# A nanobody against the small subunit of cyanobacterial Rubisco

The starting design was a 120-residue nanobody, modelled lying along a helix of the small subunit of ribulose bisphosphate carboxylase (Rubisco) from Cyanophyceae. No binder here was made or tested, so every structure and binding effect is a prediction.

Target sequence: MSTEAVAQVRQHLRLGHRVGLEYADPRRFKAGSWQSGPTLAATQEAEVLAQIEQFLAQHSGDYVRLLGIDPRAKLRQFEQVIQTPG

Starting design: QVQLQESGGGLVQAGGSLRLSCAASGSLSNVKFLGWYRQAPGKQRELVAAILNKIIPAYANSVKGRFTISRDNAANTVYLQMNSLKPEDTAVYYCNVRRGTKGNGYYDYWGQGTQVTVSS

This is the structural model for those sequences.
Amino acid sequence: MSTEAVAQVRQHLRLGHRVGLEYADPRRFKAGSWQSGPTLAATQEAEVLAQIEQFLAQHSGDYVRLLGIDPRAKLRQFEQVIQTPG
Amino acid sequence: QVQLQESGGGLVQAGGSLRLSCAASGSLSNVKFLGWYRQAPGKQRELVAAILNKIIPAYANSVKGRFTISRDNAANTVYLQMNSLKPEDTAVYYCNVRRGTKGNGYYDYWGQGTQVTVSS
């Protein structure tokens, strides 16, 4: 996970946003089709980052994107691809 | 295959310091996650400190400013420097290493643990 991705996670947590994950194998990614991963319940930065790293390792053959979700607005505030296959 | 062995635990008075070591049987240079977890009796194992993407440290809020994680790739060793220890830091401390695969998966390696006991 890049330094930029870590900074984005930290920023979302400071704002009280939920952190979520989505993934796509290369075929789905080309089609723009993302599968839902978890929305993380953890709020401590270290645990959130560790859970993201675990998900990335479990999905090493996939594109994975990070989501920041404002729970009050129930809207995605941010999406960023944080892993490409391979 | 990586085998991990923790050391450096013991009994210490509150306010004291300890340094934990985790010796690995193989190279840590390609490892993307290095972590220290702890487990107190009757509690779930919790993350204390981690090095992400080889270089980025992260800490549980309860230990920020008191604990420092580091690594020595030449020695294949991960360290946890614990300062200003409190009785609530009493736990078995476990070293954890995760190594990714080319497919969907990872290798997950754990040490046997080292006991840290902080007396009041």

Numbering runs sequentially along each chain, without an antibody scheme.

The target's helix from Glu45 to Gln58 formed the middle of the site. Binder Leu47 and Ala58 rested on its Ala46, Phe33 on its Ala50, and Leu52 on its Leu49 and Glu53. In CDR2, Asn53 and Ile56 reached the target's N-terminal region. In CDR3, Tyr106 covered the helix's end, while Gly103 and Asn104 hydrogen-bonded to the target loop beyond it.

Each candidate was built from the baseline, the best design so far, and compared with it.

## The CDR loops around the helix

With Asp108Phe in CDR3, predicted binding fell sharply. Asp108 had made no lasting contact with the target, and the variant could not be placed reliably. The contacts offered no explanation, though the aspartate may help support its own loop.

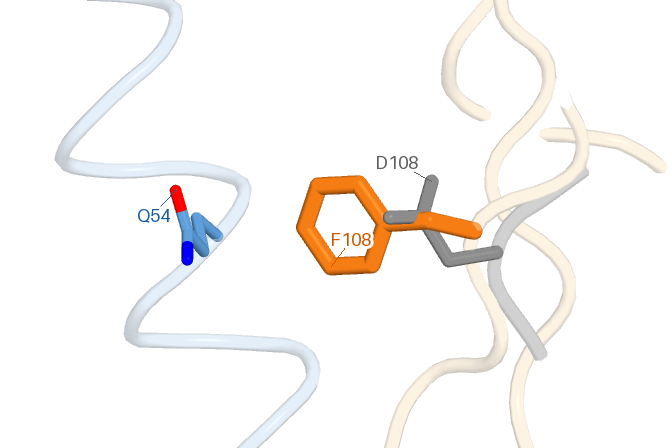
Asp108Phe overlaid on the baseline pose near target Gln54, with the old side chain gray, the new one orange and target residues blue. Each close-up shows one of several predicted models, with close polar atoms joined by dashes; the description keeps to bonds found in a majority of the models.

Given Leu52Glu and Asn104Asp together, the model expected much weaker binding. Leu52 had rested on target Leu49 and Glu53, while Asn104 had touched target His59 and bonded to the Gly61 backbone. No dependable pose emerged. Glutamate might repel target Glu53, and aspartate lacks the amide's hydrogen-bond donor, but neither mutation was tested alone.

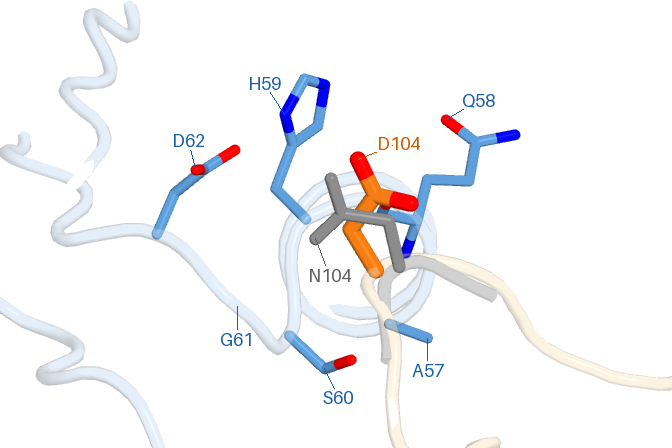
Asn104Asp overlaid on the baseline pose, beside target Ala57 through Asp62.

For Lys32Arg in CDR1, the verdict was a better predicted binder. The lysine had only grazed target Glu53, whereas arginine formed a salt bridge with it and lay against both Glu53 and Ala57. Its longer reach and broad guanidinium group probably suited this acidic spot. Binder Asn104 also gained a backbone hydrogen bond to target Ser60, and Arg32 entered the baseline.

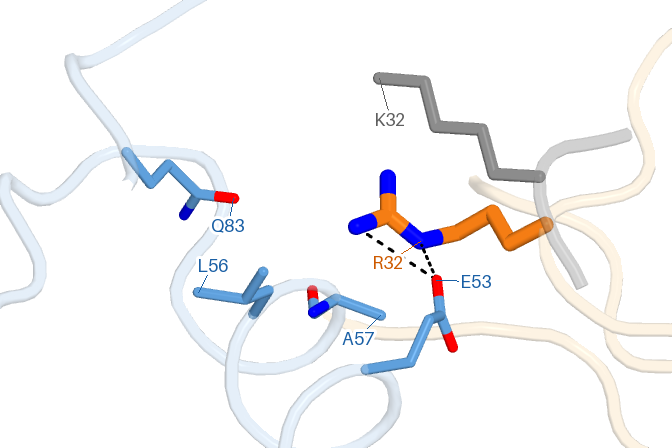
Lys32Arg with target Glu53, Leu56, Ala57 and Gln83.

When Asn104Gln was made, computed binding dropped steeply. Asn104 had nestled against target Gln58 and His59, hydrogen-bonding to Ser60 and Gly61, but the variant found no convincing pose. Glutamine carries the same amide one carbon farther out, which suggests that this loop required a precise reach.

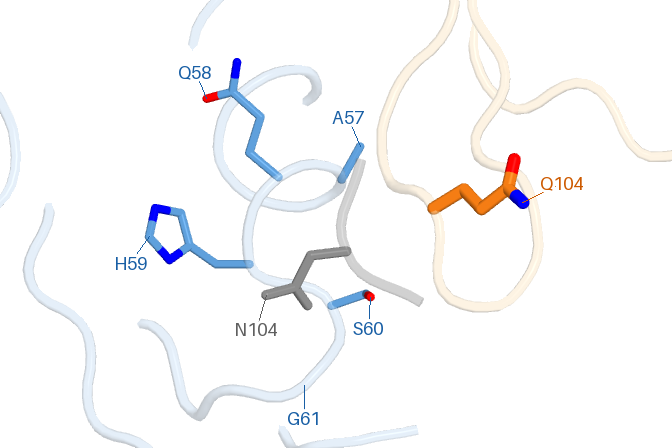
Asn104Gln overlaid on the baseline pose, beside target Ala57 through Gly61.

With Asn53Ser in CDR2, the model expected weaker binding. Serine kept the hydrogen bond to the target's Met1 backbone and added one to Glu53. Elsewhere, binder Lys64 gained a salt bridge with target Glu45, and binder Arg98 switched its bond from target Ala50 to Gln54. However, binder Arg32 and Asn61 lost their packing against target Glu53 and Gln44, respectively. The new polar contacts apparently did not compensate for the altered fit.

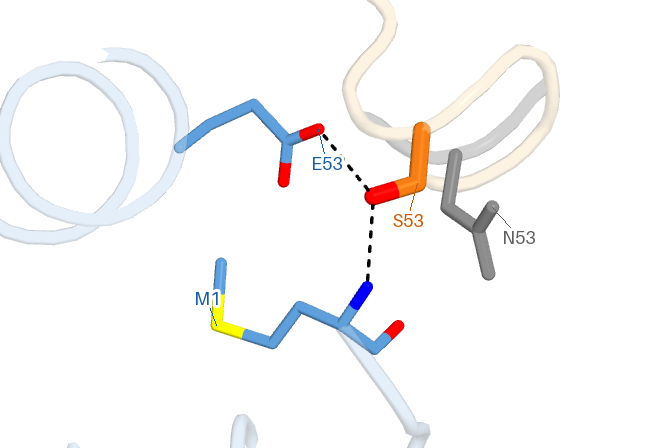
Asn53Ser with target Met1 and Glu53.

The candidate combining Arg32Tyr and Tyr106Phe was judged a far poorer predicted binder, with no trustworthy pose. Tyrosine could not reproduce Arg32's salt bridge with target Glu53, and phenylalanine lacked the hydroxyl that had suited Tyr106 to bonding with target Gln54. Either loss could have mattered.

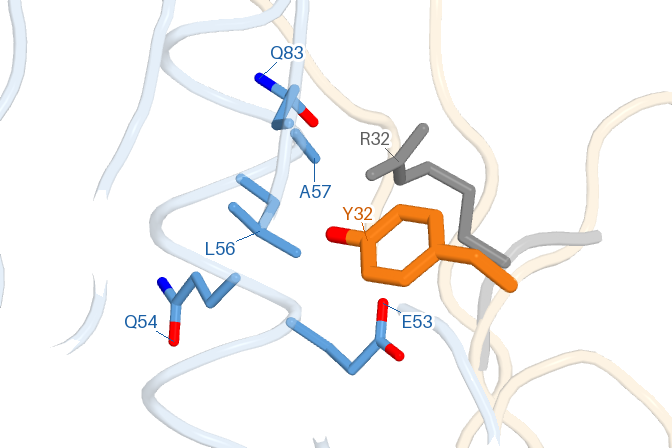
Arg32Tyr with target Glu53, Gln54, Leu56, Ala57 and Gln83.

Making Leu52Ser and Gly103His sent predicted binding far down and left the pose uncertain. Serine offered little to replace leucine's packing on target Leu49 and Glu53. Histidine added bulk where glycine's backbone had bonded to target Ser60. Both explanations were plausible, and this candidate could not separate them.

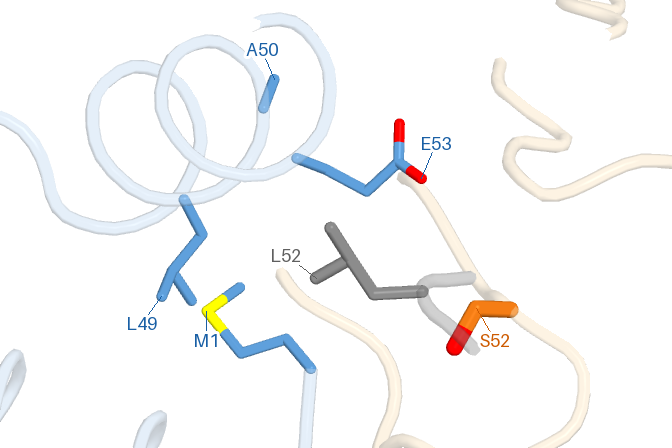
Leu52Ser overlaid on the baseline pose, with target Met1, Leu49, Ala50 and Glu53.

## CDR3 and the two ends of the helix

Given Gly105Ser, binding was expected to diminish. Gly105 had formed a backbone-to-backbone hydrogen bond with target Ala57, whereas serine merely brushed Ala57 and Ser60. Binder Arg32 also lost its packing on Ala57. Having no side chain probably allowed glycine to approach the helix closely.

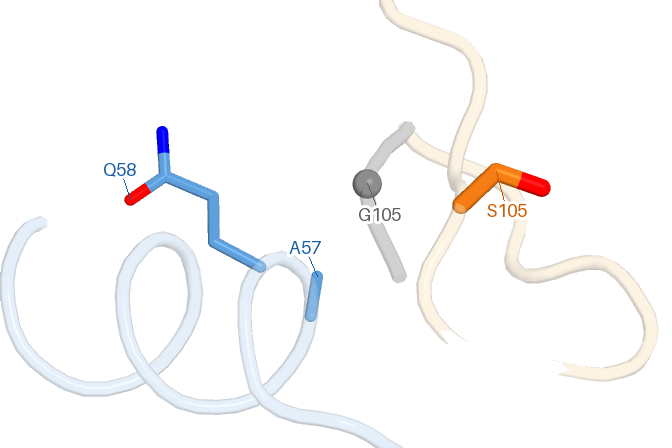
Gly105Ser with target Ala57 and Gln58.

Asp108Phe, now in the Arg32 background, was rated a much poorer predicted binder. As before, the aspartate had no stable target contact and the variant had no reliable pose.

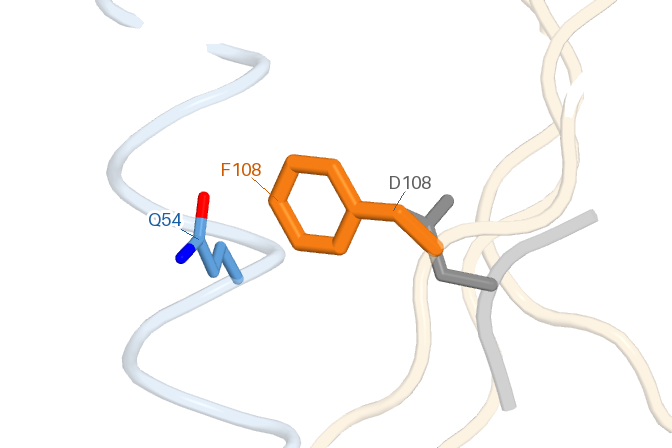
Asp108Phe with target Gln54.

When Val31Ala and Ala58Thr were made together, predicted binding rose. Binder position 31, in CDR1, made no persistent contact with either side chain. In CDR2, Ala58 had touched only target Ala46, while threonine also reached Leu49 and hydrogen-bonded to Glu45. Its methyl and hydroxyl seemed suited to this mixed surface, although an indirect contribution from Ala31 could not be excluded. Both mutations were carried forward.

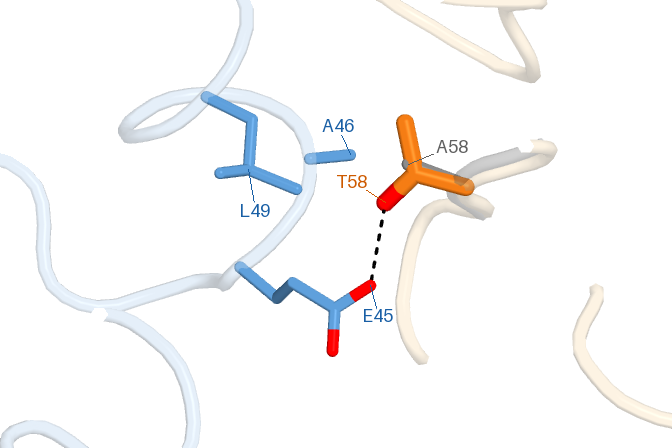
Ala58Thr with target Glu45, Ala46 and Leu49.

With Asn104Gly, the model expected greatly diminished binding. Asn104 had packed against target Gln58 and hydrogen-bonded to Gln58, Ser60 and Gly61. Glycine made only a backbone bond to Ser60, and another bond to Ser60 shifted from binder Gly103 to Gly105. Taken with the glutamine result, this suggested that both the amide and its reach mattered.

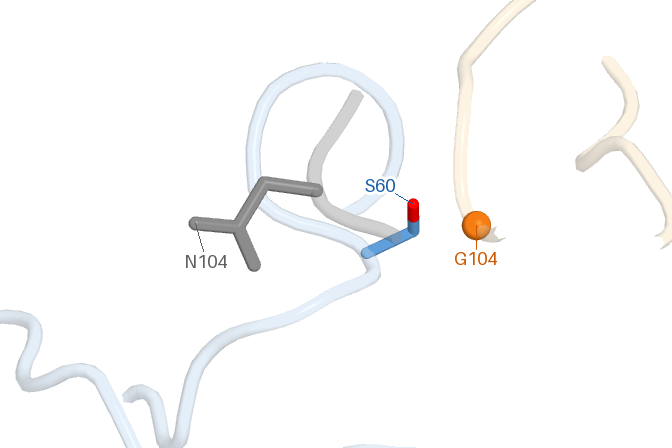
Asn104Gly with target Ser60, the earlier binder overlaid on the new pose.

Asp108Phe on the baseline containing Ala31 and Thr58 received a verdict of far weaker predicted binding. Again a residue without a lasting target contact was replaced, and again the complex could not be modelled with confidence.

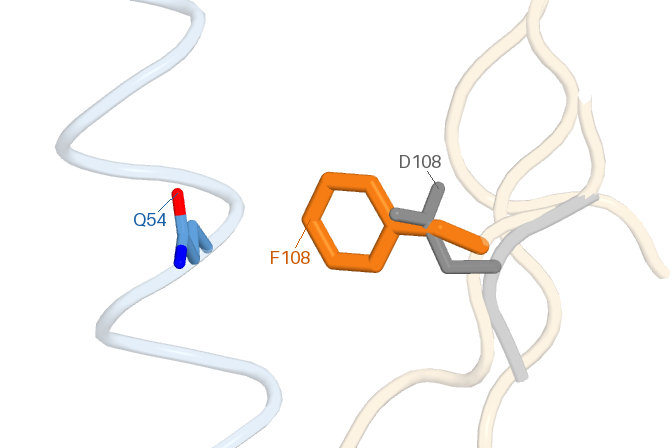
Asp108Phe overlaid on the baseline pose, near target Gln54.

## CDR2 and its margins

Making Ile55Gly lowered computed binding greatly. Ile55 had not engaged the target consistently, so the contacts did not explain why no clear pose remained. Replacing a branched side chain with flexible glycine may have loosened the loop that presents binder Asn53 and Ile56.

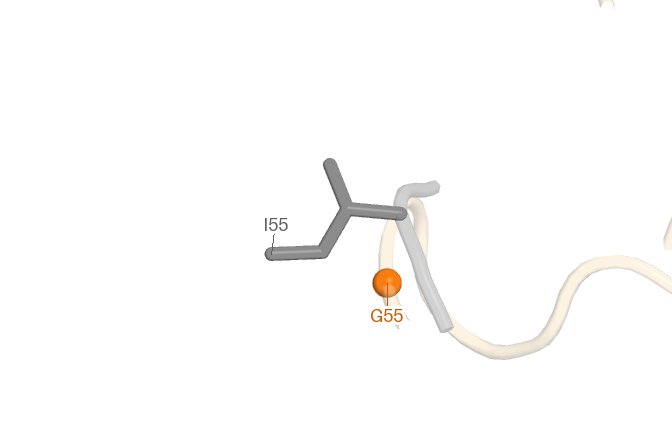
Ile55Gly overlaid on the baseline pose, with no target residue close enough to be drawn.

Given Tyr59Lys, the model expected much weaker binding and produced no dependable pose. Tyr59 had made only glancing contact with target Ala46, which seemed too little to explain the drop. Its ring may instead have supported the nanobody's own structure.

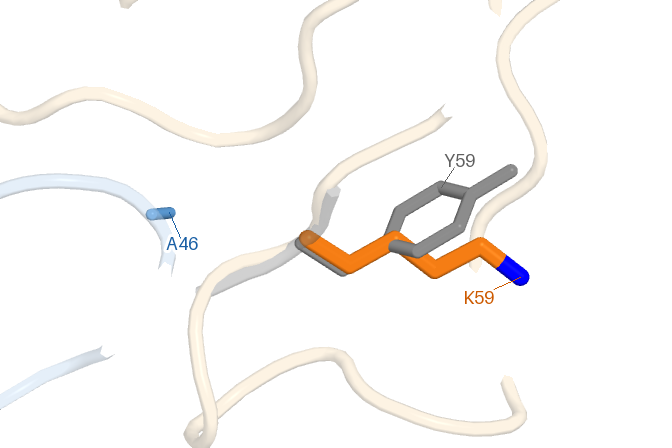
Tyr59Lys overlaid on the baseline pose, with target Ala46.

## The middle and end of the helix

For Arg98Gly at the base of CDR3, the verdict was an improved predicted binder. Arg98 had hydrogen-bonded to the target's Ala50 backbone, and glycine made no lasting contact. Binder Arg32 gained packing on target Leu56 and a hydrogen bond to Gln83, while binder Phe33 reached target Gln54. In exchange, Arg32 lost its packing on target Glu53, and binder Thr58 lost its contacts with target Glu45 and Leu49. Removing a long side chain may have let the nanobody settle more comfortably. Gly98 joined the baseline.

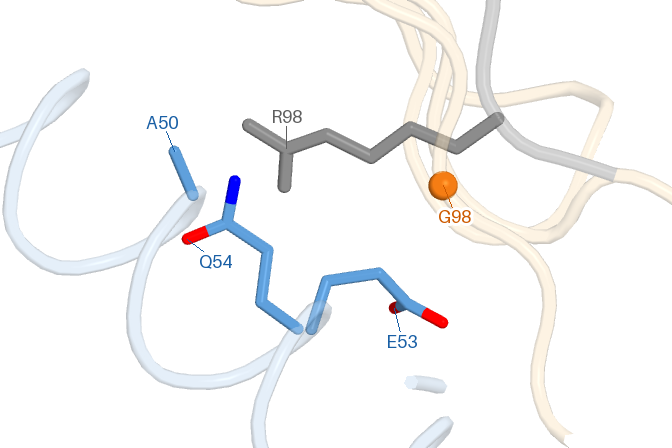
Arg98Gly with target Ala50, Glu53 and Gln54.

When Phe33Tyr was made in CDR1, predicted binding fell a long way. Both rings lay against target Ala50, Glu53 and Gln54. Binder Arg32 and Asn53 gained hydrogen bonds to target Leu56 and Glu53, respectively, while binder Gly105 lost its backbone bond, by now made with target Gln58. These changes did not readily explain so large a drop, though the added hydroxyl may have been hard to accommodate.

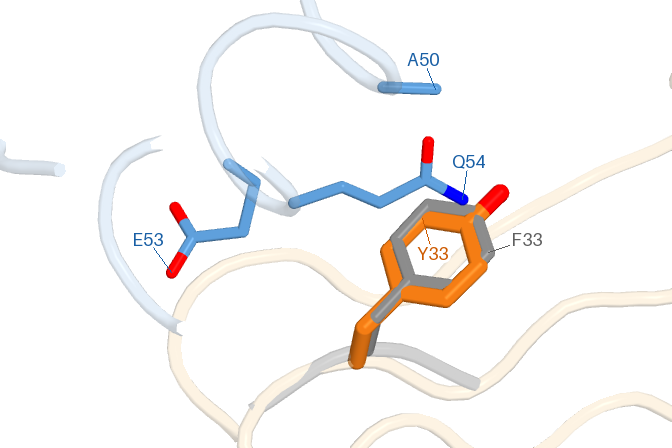
Phe33Tyr with target Ala50, Glu53 and Gln54.

With Phe33Ile, the model expected reduced binding. Isoleucine still touched target Glu53 and Gln54 but no longer covered Ala50. Binder Leu52 picked up Ala50, and binder Asn53 packed against target Glu53. Meanwhile, binder Tyr37 lost its hydrogen bond to target Gln54, and binder Ile56 and Asn61 lost packing on target Thr3 and Gln44, respectively. The two substitutions together suggested a space best filled by a plain aromatic ring.

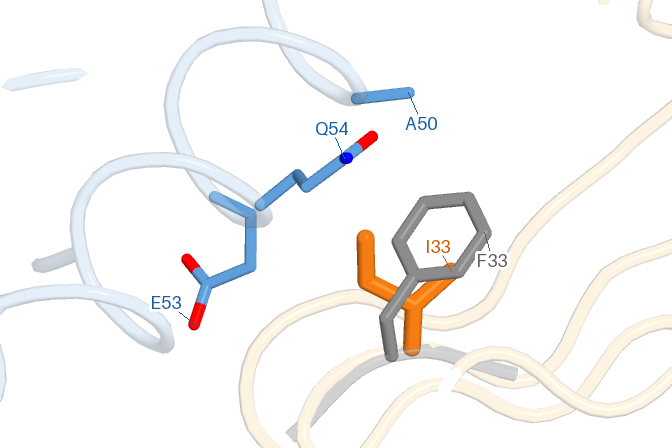
Phe33Ile with target Ala50, Glu53 and Gln54.

The candidate carrying Gly100Lys and Asn104Gly was assessed as a far weaker predicted binder, with no reliable pose. Gly100 had only skimmed target Ala57, while Asn104 had touched target His59 and bonded to Gly61 and Asp62. Since Asn104Gly alone had been very costly on an earlier baseline, the lysine's effect remained unknown.

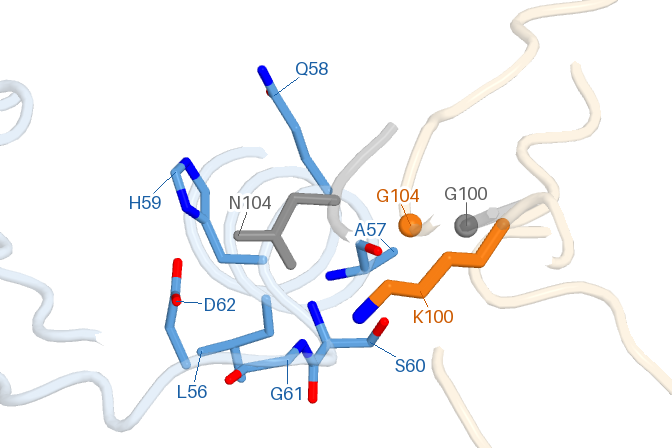
Gly100Lys and Asn104Gly overlaid on the baseline pose, beside target Leu56 through Asp62.

## The whole interface

The best design carried Val31Ala, Lys32Arg, Ala58Thr and Arg98Gly. Its interface was modelled with confidence, and its predicted binding was far better than that of the starting design.

Final design: QVQLQESGGGLVQAGGSLRLSCAASGSLSNARFLGWYRQAPGKQRELVAAILNKIIPTYANSVKGRFTISRDNAANTVYLQMNSLKPEDTAVYYCNVGRGTKGNGYYDYWGQGTQVTVSS

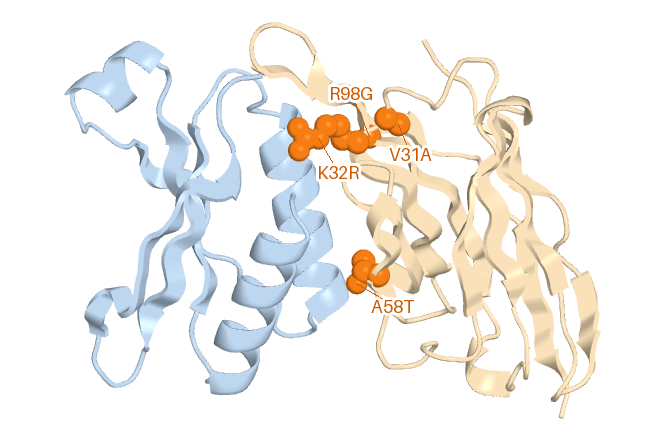
The final complex, with the target pale blue, the binder pale orange and side chains that differ from the start shown as orange spheres.

The predictions favored close packing along the target's helix, with polar contacts around it. At the center, they preferred phenylalanine at binder position 33, over target Ala50, Glu53 and Gln54, and arginine at 32, pairing with target Glu53 and reaching Gln83. Glycine did better than arginine at binder position 98. Binder Leu47 and Thr58 covered target Ala46, although Thr58 was only tested alongside Ala31. Binder Leu52 and Tyr106 also lay on the helix, but were only ever changed together with other residues.

At the edges, the predictions favored asparagine at binder position 53 for the target's N-terminus, asparagine at 104 for the target loop from His59 to Asp62, and glycine at 105 for a close backbone approach. They argued against lengthening or removing the side chain at 104, and against tyrosine or isoleucine at 33. They also favored keeping binder Ile55, Tyr59 and Asp108, where the replacements tried were very costly even though these residues had little or no contact with the target.